The starting design was a 125-residue nanobody aimed at a DUF3489 domain-containing protein from Alphaproteobacteria, with all three CDR loops resting against the target's helices and neighbouring loops.

Target sequence: MAKAAKTTNPETLAKEDAPTPKGPRVTKQQIMIDMLSRPEGATIEELAEATQWLGHTVRGAMSGALKKKLGLTITSEKEDPRGRVYRLT

Starting design: QVQLVESGGGVVQPGRSLRLSCAASGSTSGILVMGWYRQAPGKQRELVASIYWGVGIANYADSVKGRFTISRDNSKNTMYLQMNSLKPEDTAVYYCYARDSDGDNPDYEEFYDYWGQGTQVTVSS

All structures and binding outcomes here are computational predictions, and none was measured. Numbering runs sequentially along each chain, not by an antibody scheme.

In CDR1, Leu32 lay against target Lys28, Ile31 and Thr51. In CDR2, Tyr52 hydrogen-bonded to target Asp34, while Val55 and Ile57 covered target Met35. CDR3 stretched from target Arg25, which faced the like-charged Arg99 of the binder, past target Lys28 to Trp53 and Thr57. Each round mutated the baseline, the best design up to that point.

Round 1 put leucine in place of Asp107, a CDR3 residue with no lasting target contact. Predicted binding was essentially unchanged, and the baseline stayed. Leucine found no partner either, which probably explains the indifference.

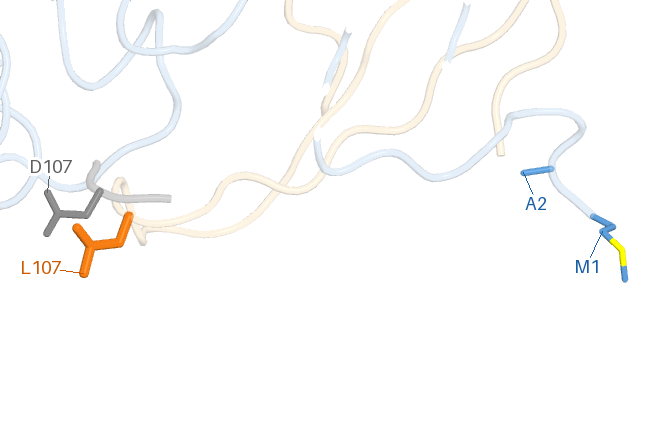
Leucine in place of Asp107, with the old side chain gray, the new one orange, and target Met1 and Ala2 blue. Throughout, dashed lines are the polar contacts of just the one model drawn; a bond that most other predictions lack is treated as absent in the text.

Round 2 combined alanine in place of Gly54, asparagine in place of Asp104 and phenylalanine in place of Tyr114. Gly54 had grazed target Glu49, Asp104 had hydrogen-bonded to target Thr57 and the Leu54 backbone, and Tyr114 had no steady partner. The modelled interface improved, and all three were carried forward. Ala54 leaned on Glu49, Asn104 kept both hydrogen bonds, and Phe114 stayed free. A neutral amide may be cheaper to bury than a carboxylate, though no mutation was isolated.

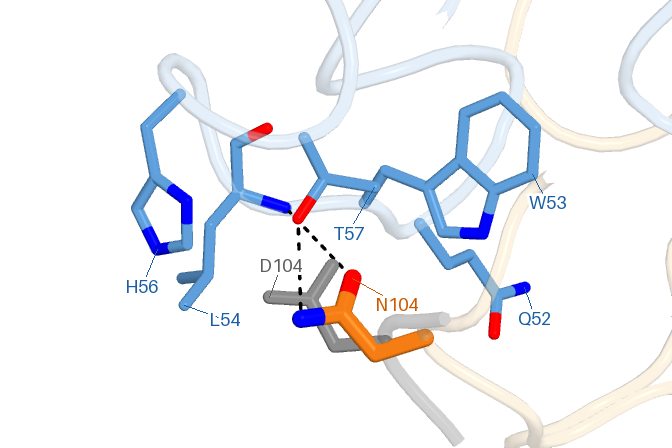
Asparagine in place of Asp104, with target Trp53, Leu54 and Thr57.

Round 3 tried glutamate in place of Tyr52 and tryptophan in place of Tyr112. Tyr52 had covered target Val26, Ile31 and Asp34, and Tyr112 had touched target Lys3. The variant was inferior by the score. Trp112 reached target Ala4, Ala5 and Thr8, but Glu52 lost target Ile31 and brought a negative charge beside Asp34, plausibly turning a hydrogen bond into repulsion.

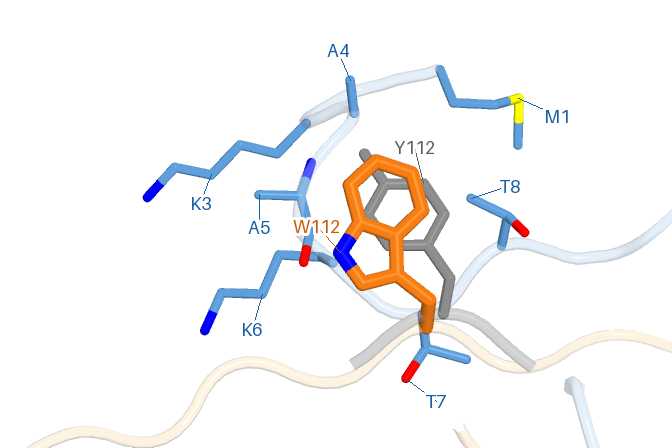
Tryptophan in place of Tyr112, with target Lys3, Ala4, Ala5 and Thr8.

Round 4 introduced valine in place of Tyr97, arginine in place of Asp100 and tyrosine in place of Phe111. The old residues had met target Pro24, Lys3 (faintly) and Thr27, respectively. Predicted binding was far weaker. No reliable pose emerged, so contacts could not identify the cause.

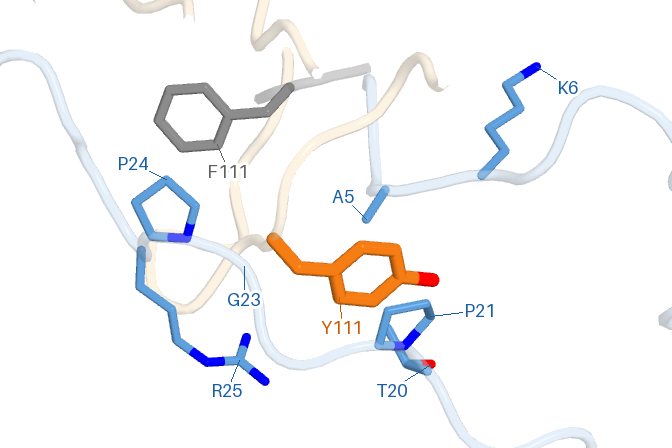
Tyrosine in place of Phe111, laid onto the earlier pose, with target Pro21, Pro24 and Arg25.

Round 5 placed proline in place of Tyr112, which had rested on target Lys3. The predicted effect was negative. Proline made no steady contact, and binder Glu109 lost its hydrogen bond to the target Lys28 backbone, suggesting that the constrained residue disturbed CDR3.

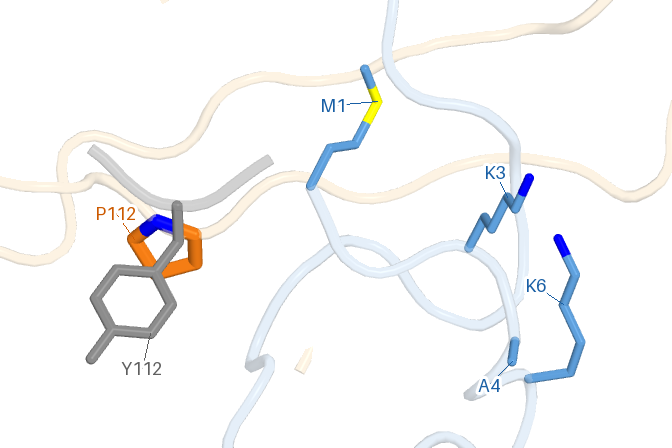
Proline in place of Tyr112, with target Lys3, Ala4 and Lys6.

Round 6 used glycine in place of Ala54, aspartate in place of Asn104 and proline in place of Tyr112. These positions had touched target Glu49, the Trp53 region and Lys3. The design was much less likely to bind, by the model, and had no dependable pose. Proline had already been unfavourable alone, and the two reversions may have compounded its effect.

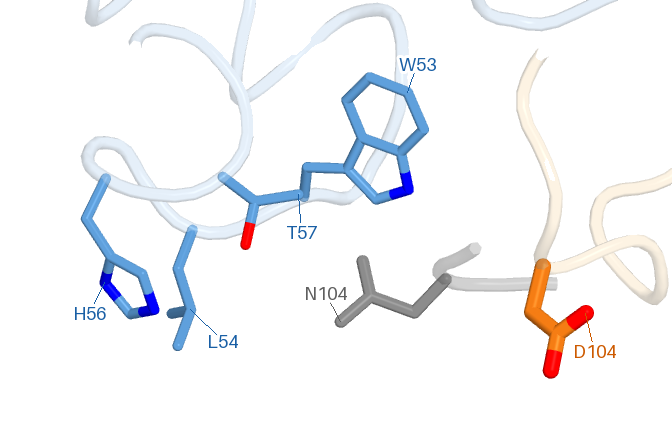
Aspartate in place of Asn104, with target Trp53, Leu54 and Thr57.

Round 7 paired phenylalanine in place of Leu32 with tyrosine in place of Phe111. Leu32 had sat against target Lys28 and Ile31, and Phe111 against target Thr27. Predicted binding was stronger, and this became the baseline. Phe32 kept the same partners, perhaps covering them more fully, while Tyr111 added packing on Lys28 and a hydrogen bond to its backbone. Tyrosine's hydroxyl permits a bond that a phenylalanine side chain cannot make, but the two contributions were not separated.

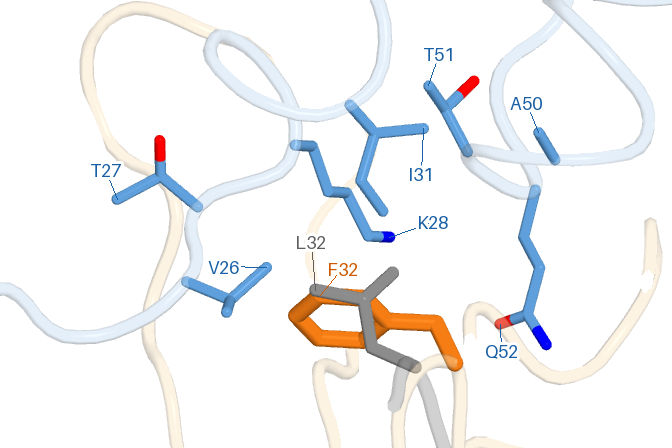
Phenylalanine in place of Leu32, with target Lys28 and Ile31.

Round 8 brought tyrosine in place of Arg99 and aspartate in place of Asn104. Arg99 had bonded to the target Val26 backbone beside Arg25, and Asn104 to the target Leu54 backbone. The modelled interface deteriorated sharply. Tyr99 lay on Arg25 and Val26 and bonded to the target Pro24 backbone, whereas Asp104 retained only target Trp53. Any relief of charge repulsion was apparently outweighed, perhaps by the ring's bulk or the lost Leu54 contact.

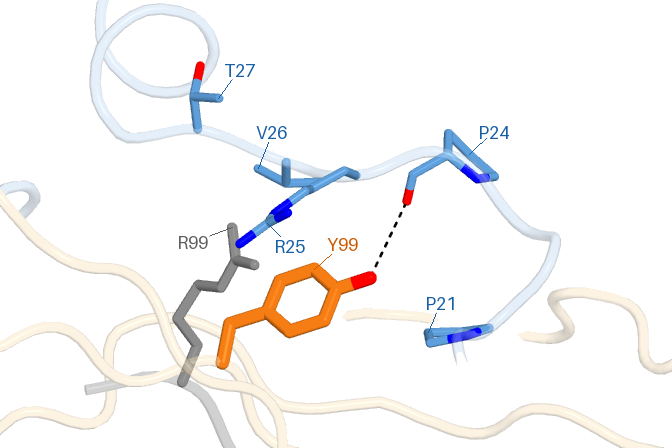
Tyrosine in place of Arg99, with target Pro24, Arg25 and Val26.

Round 9 tested isoleucine in place of Phe32, the ring against target Lys28 and Ile31. Predicted binding was weaker. Isoleucine touched the same two residues in a shifted pose, so the difference may lie in how closely a smaller, branched side chain fits.

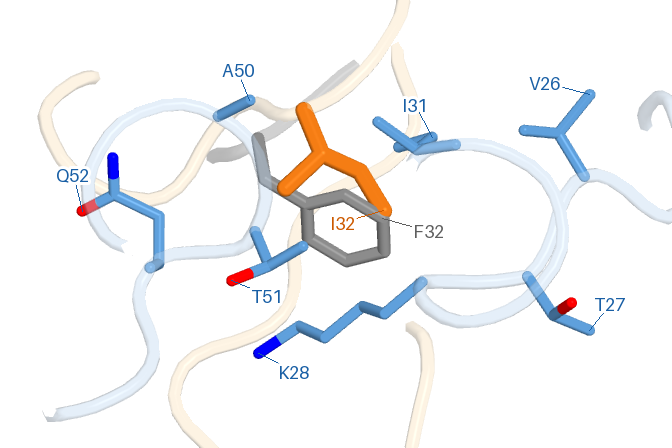
Isoleucine in place of Phe32, with target Lys28 and Ile31.

Round 10 combined isoleucine in place of Phe32, valine in place of Ile57 and glutamate in place of Gly103. Phe32 had covered target Lys28 and Ile31, Ile57 had covered target Met35 and Arg38, and Gly103 had brushed target Lys28 and Trp53. The result was far inferior by the score, without a credible pose. Shrinking two hydrophobic contacts together may have contributed.

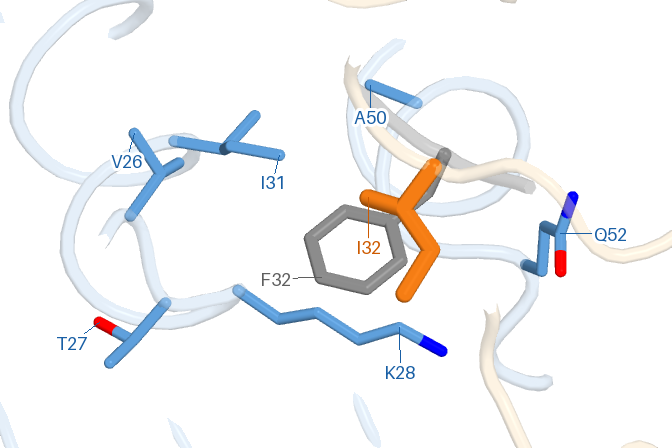
Isoleucine in place of Phe32, laid onto the earlier pose, with target Lys28 and Ile31.

Round 11 had threonine in place of Phe32, isoleucine in place of Tyr52 and glutamate in place of Asp107. Both rings had pressed on target Ile31, while Asp107 had only skimmed target Lys69. The predicted effect was strongly negative. The binder could not be placed with confidence, plausibly because both rings and the hydroxyl facing target Asp34 were gone.

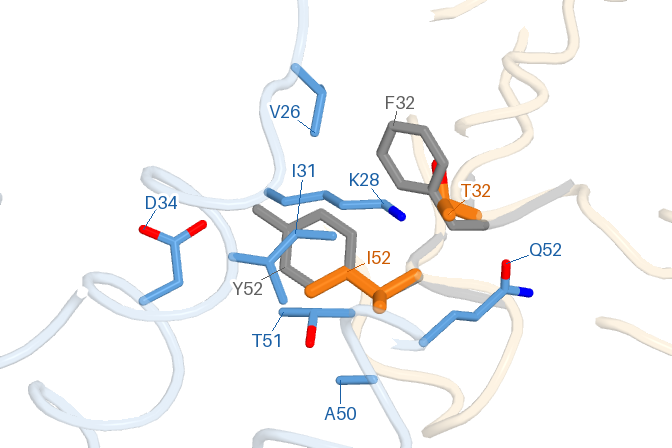
Threonine in place of Phe32 and isoleucine in place of Tyr52, laid onto the earlier pose, with target Lys28, Ile31 and Asp34.

Round 12 put glycine in place of Ala54, which had leaned on target Glu49. The variant was superior by the score and became the baseline. Glycine scarcely reached Glu49, but the pose shifted and binder Asn59 gained a hydrogen bond to target Arg38. Binder Asn104 lost one to target Leu54, so the contacts do not clearly explain the gain.

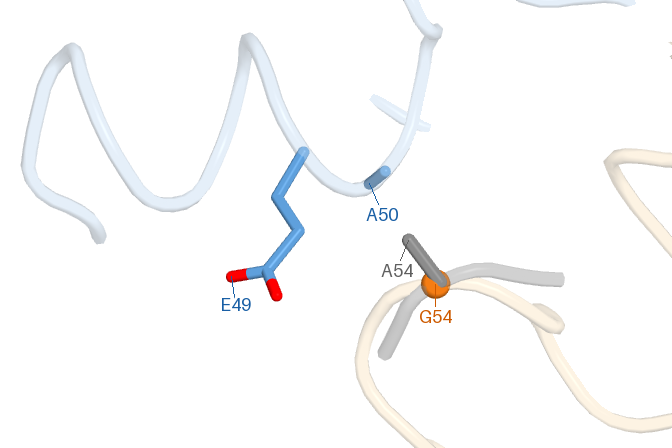
Glycine in place of Ala54, with target Glu49 and Ala50.

Round 13 introduced glutamine in place of Gly30, asparagine in place of Ile57 and aspartate in place of Tyr111. Gly30 had grazed target Gln52, Ile57 had covered target Met35, and Tyr111 had held target Thr27 and Lys28. Binding became much less likely, by the model. No trustworthy pose remained, possibly because two packing residues had become small and polar.

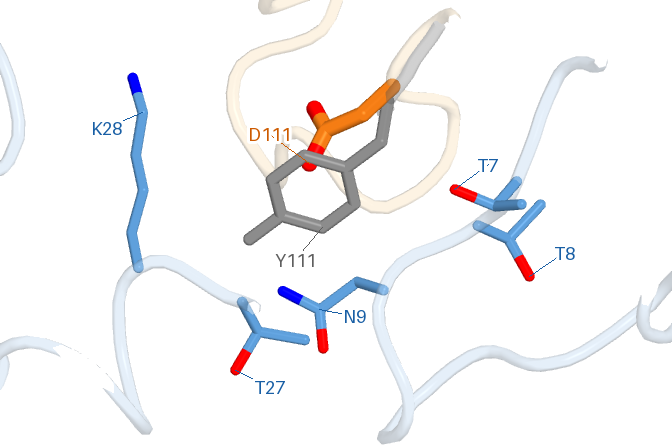
Aspartate in place of Tyr111, laid onto the earlier pose, with target Thr27 and Lys28.

Round 14 tried phenylalanine in place of Gly103, valine in place of Pro106 and glutamine in place of Tyr112. Gly103 had brushed target Lys28 and Trp53, Pro106 had lain on target Trp53, Thr57 and Ala61, and Tyr112 on target Lys6. The modelled interface deteriorated greatly. Phe103 added no contact, Val106 lost Thr57, and Gln112 had no steady partner. Binder Glu109 also lost its salt bridge to Lys28, suggesting a reshaped CDR3.

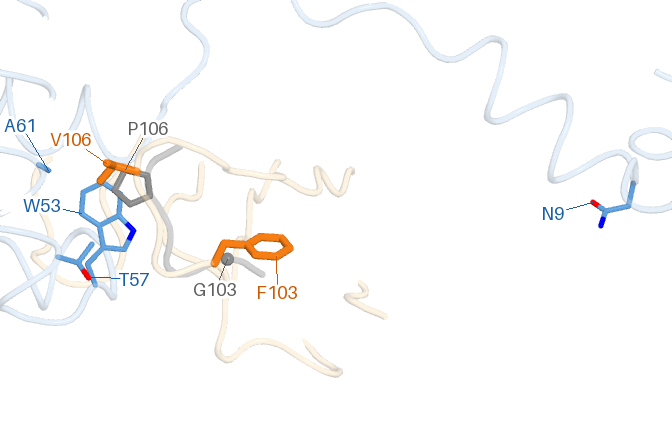
Valine in place of Pro106 and phenylalanine in place of Gly103, with target Trp53, Thr57 and Ala61.

Round 15 paired isoleucine in place of Phe32 with phenylalanine in place of Tyr111, both of which had touched target Lys28. Predicted binding was much weaker. Ile32 kept its predecessor's partners, but Phe111 retained only target Thr27. The drop exceeded that for isoleucine alone on an earlier baseline, hinting that the tyrosine's hydrogen bond mattered.

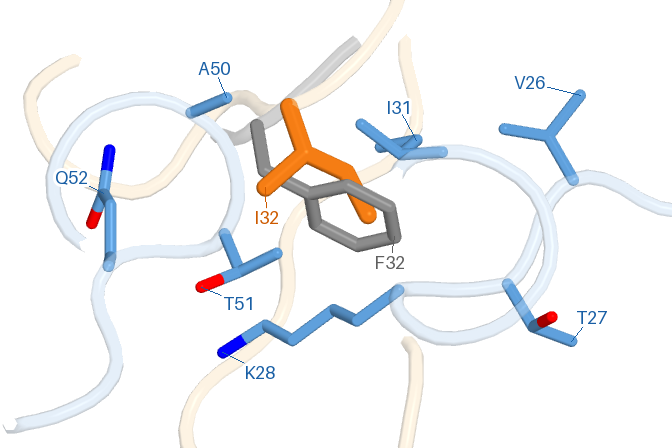
Isoleucine in place of Phe32, with target Thr27, Lys28 and Ile31.

Round 16 used glutamine in place of Phe32, lysine in place of Ile57 and tyrosine in place of Phe114. Phe32 had contacted target Lys28 and Ile31, Ile57 target Met35, and Phe114 target Ala4. The variant was far inferior by the score and found no convincing pose. Polar side chains probably suited the hydrophobic patch poorly, and lysine may have been repelled by target Arg38.

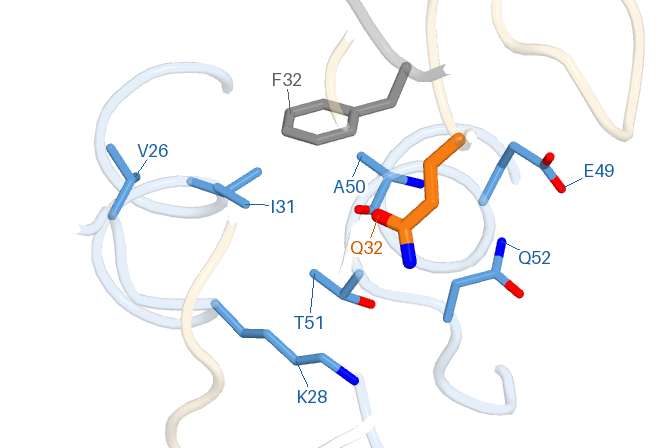
Glutamine in place of Phe32, with target Lys28 and Ile31.

Round 17 brought asparagine in place of Gly54, methionine in place of Arg99 and tyrosine in place of Phe114. Gly54 had skimmed target Glu49, Arg99 had bonded to the target Val26 backbone near Arg25, and Phe114 had touched target Ala4. The predicted effect was positive, and all three entered the baseline. Asn54 hydrogen-bonded to the Glu49 backbone, Met99 settled on target Pro24 and Val26, and Tyr114 was free. Binder Tyr97 and Trp115 now met Arg25, perhaps helped by removal of the neighbouring positive charge, although no single mutation can be credited.

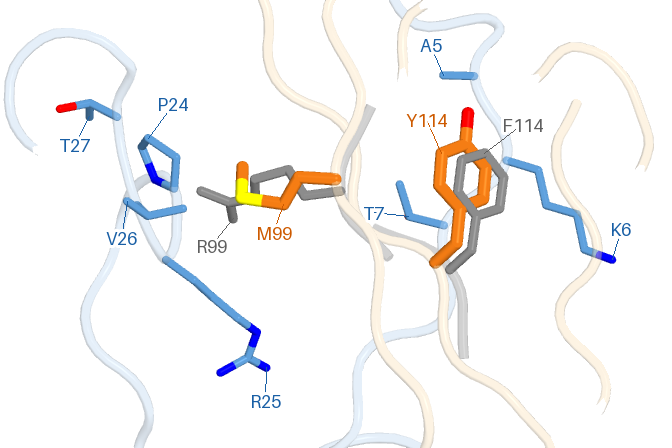
Methionine in place of Arg99 and tyrosine in place of Phe114, with target Pro24, Arg25 and Val26.

Round 18 revisited isoleucine in place of Phe32, which still lay on target Lys28 and Ile31. Predicted binding was far weaker. Ile32 touched Lys28 and target Gln52 but left Ile31, and binder Glu109 lost its bonds to target Lys28 and Trp53. The ring seemed to help hold a pose on which CDR3 also relied.

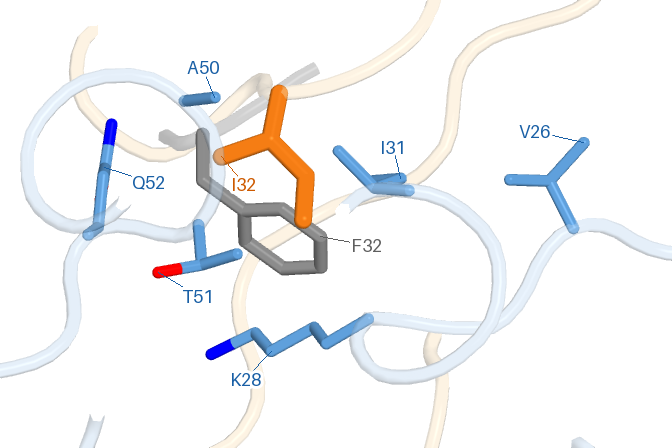
Isoleucine in place of Phe32, with target Lys28, Ile31 and Gln52.

Round 19 tested leucine in place of Asn54 and threonine in place of Met99. Asn54 had bonded to the target Glu49 backbone, and Met99 had covered target Pro24 and Val26. The modelled interface deteriorated markedly. Leu54 touched target Glu49, Ala50 and Gln52 without that hydrogen bond, and the shorter Thr99 merely grazed target Arg25. Either loss could have been responsible.

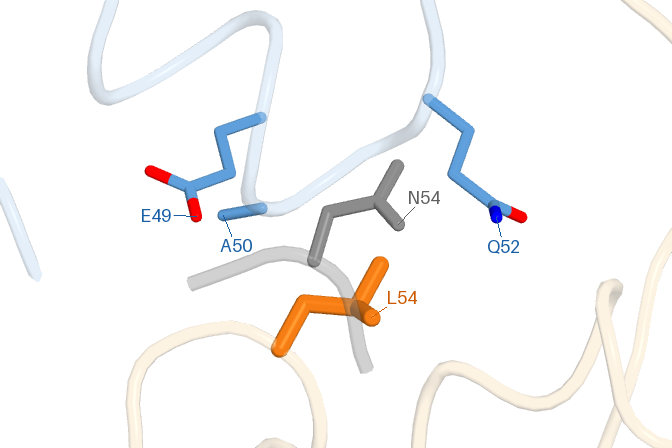
Leucine in place of Asn54, with target Glu49, Ala50 and Gln52.

The best design was that of round 17, far superior to the start by the score and with a confidently predicted interface. It differed from the start by carrying Phe32, Asn54, Met99, Asn104 and Tyr111.

Final design: QVQLVESGGGVVQPGRSLRLSCAASGSTSGIFVMGWYRQAPGKQRELVASIYWNVGIANYADSVKGRFTISRDNSKNTMYLQMNSLKPEDTAVYYCYAMDSDGNNPDYEEYYDYWGQGTQVTVSS

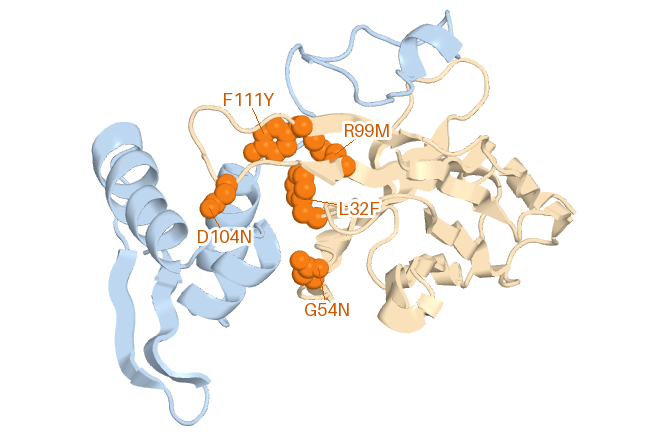
The final complex, with the target pale blue, the binder pale orange and the side chains that differ from the start as orange spheres.

Against this target, the predictions favoured aromatic and hydrophobic cover for the helix bearing Lys28, Ile31 and Met35. The clearest case was binder Phe32, which twice outperformed isoleucine in single mutations. Beside it, the preferred binder had a tyrosine at 52 bonding to target Asp34 and an isoleucine at 57 over Met35.

In CDR3, where the evidence came mostly from combined mutations, the predictions favoured Tyr111 and Glu109 around target Lys28, Pro106 on target Trp53, and a neutral amide at 104. They also favoured a flexible, uncharged methionine at 99, with target Arg25 forming a salt bridge to binder Asp113. Binder position 54 accepted glycine or an asparagine that reached the target backbone. The changes to avoid, by the model, were smaller or polar residues at binder positions 32 and 57, an acid facing target Asp34, proline at binder position 112, and the removal of several packing side chains at once.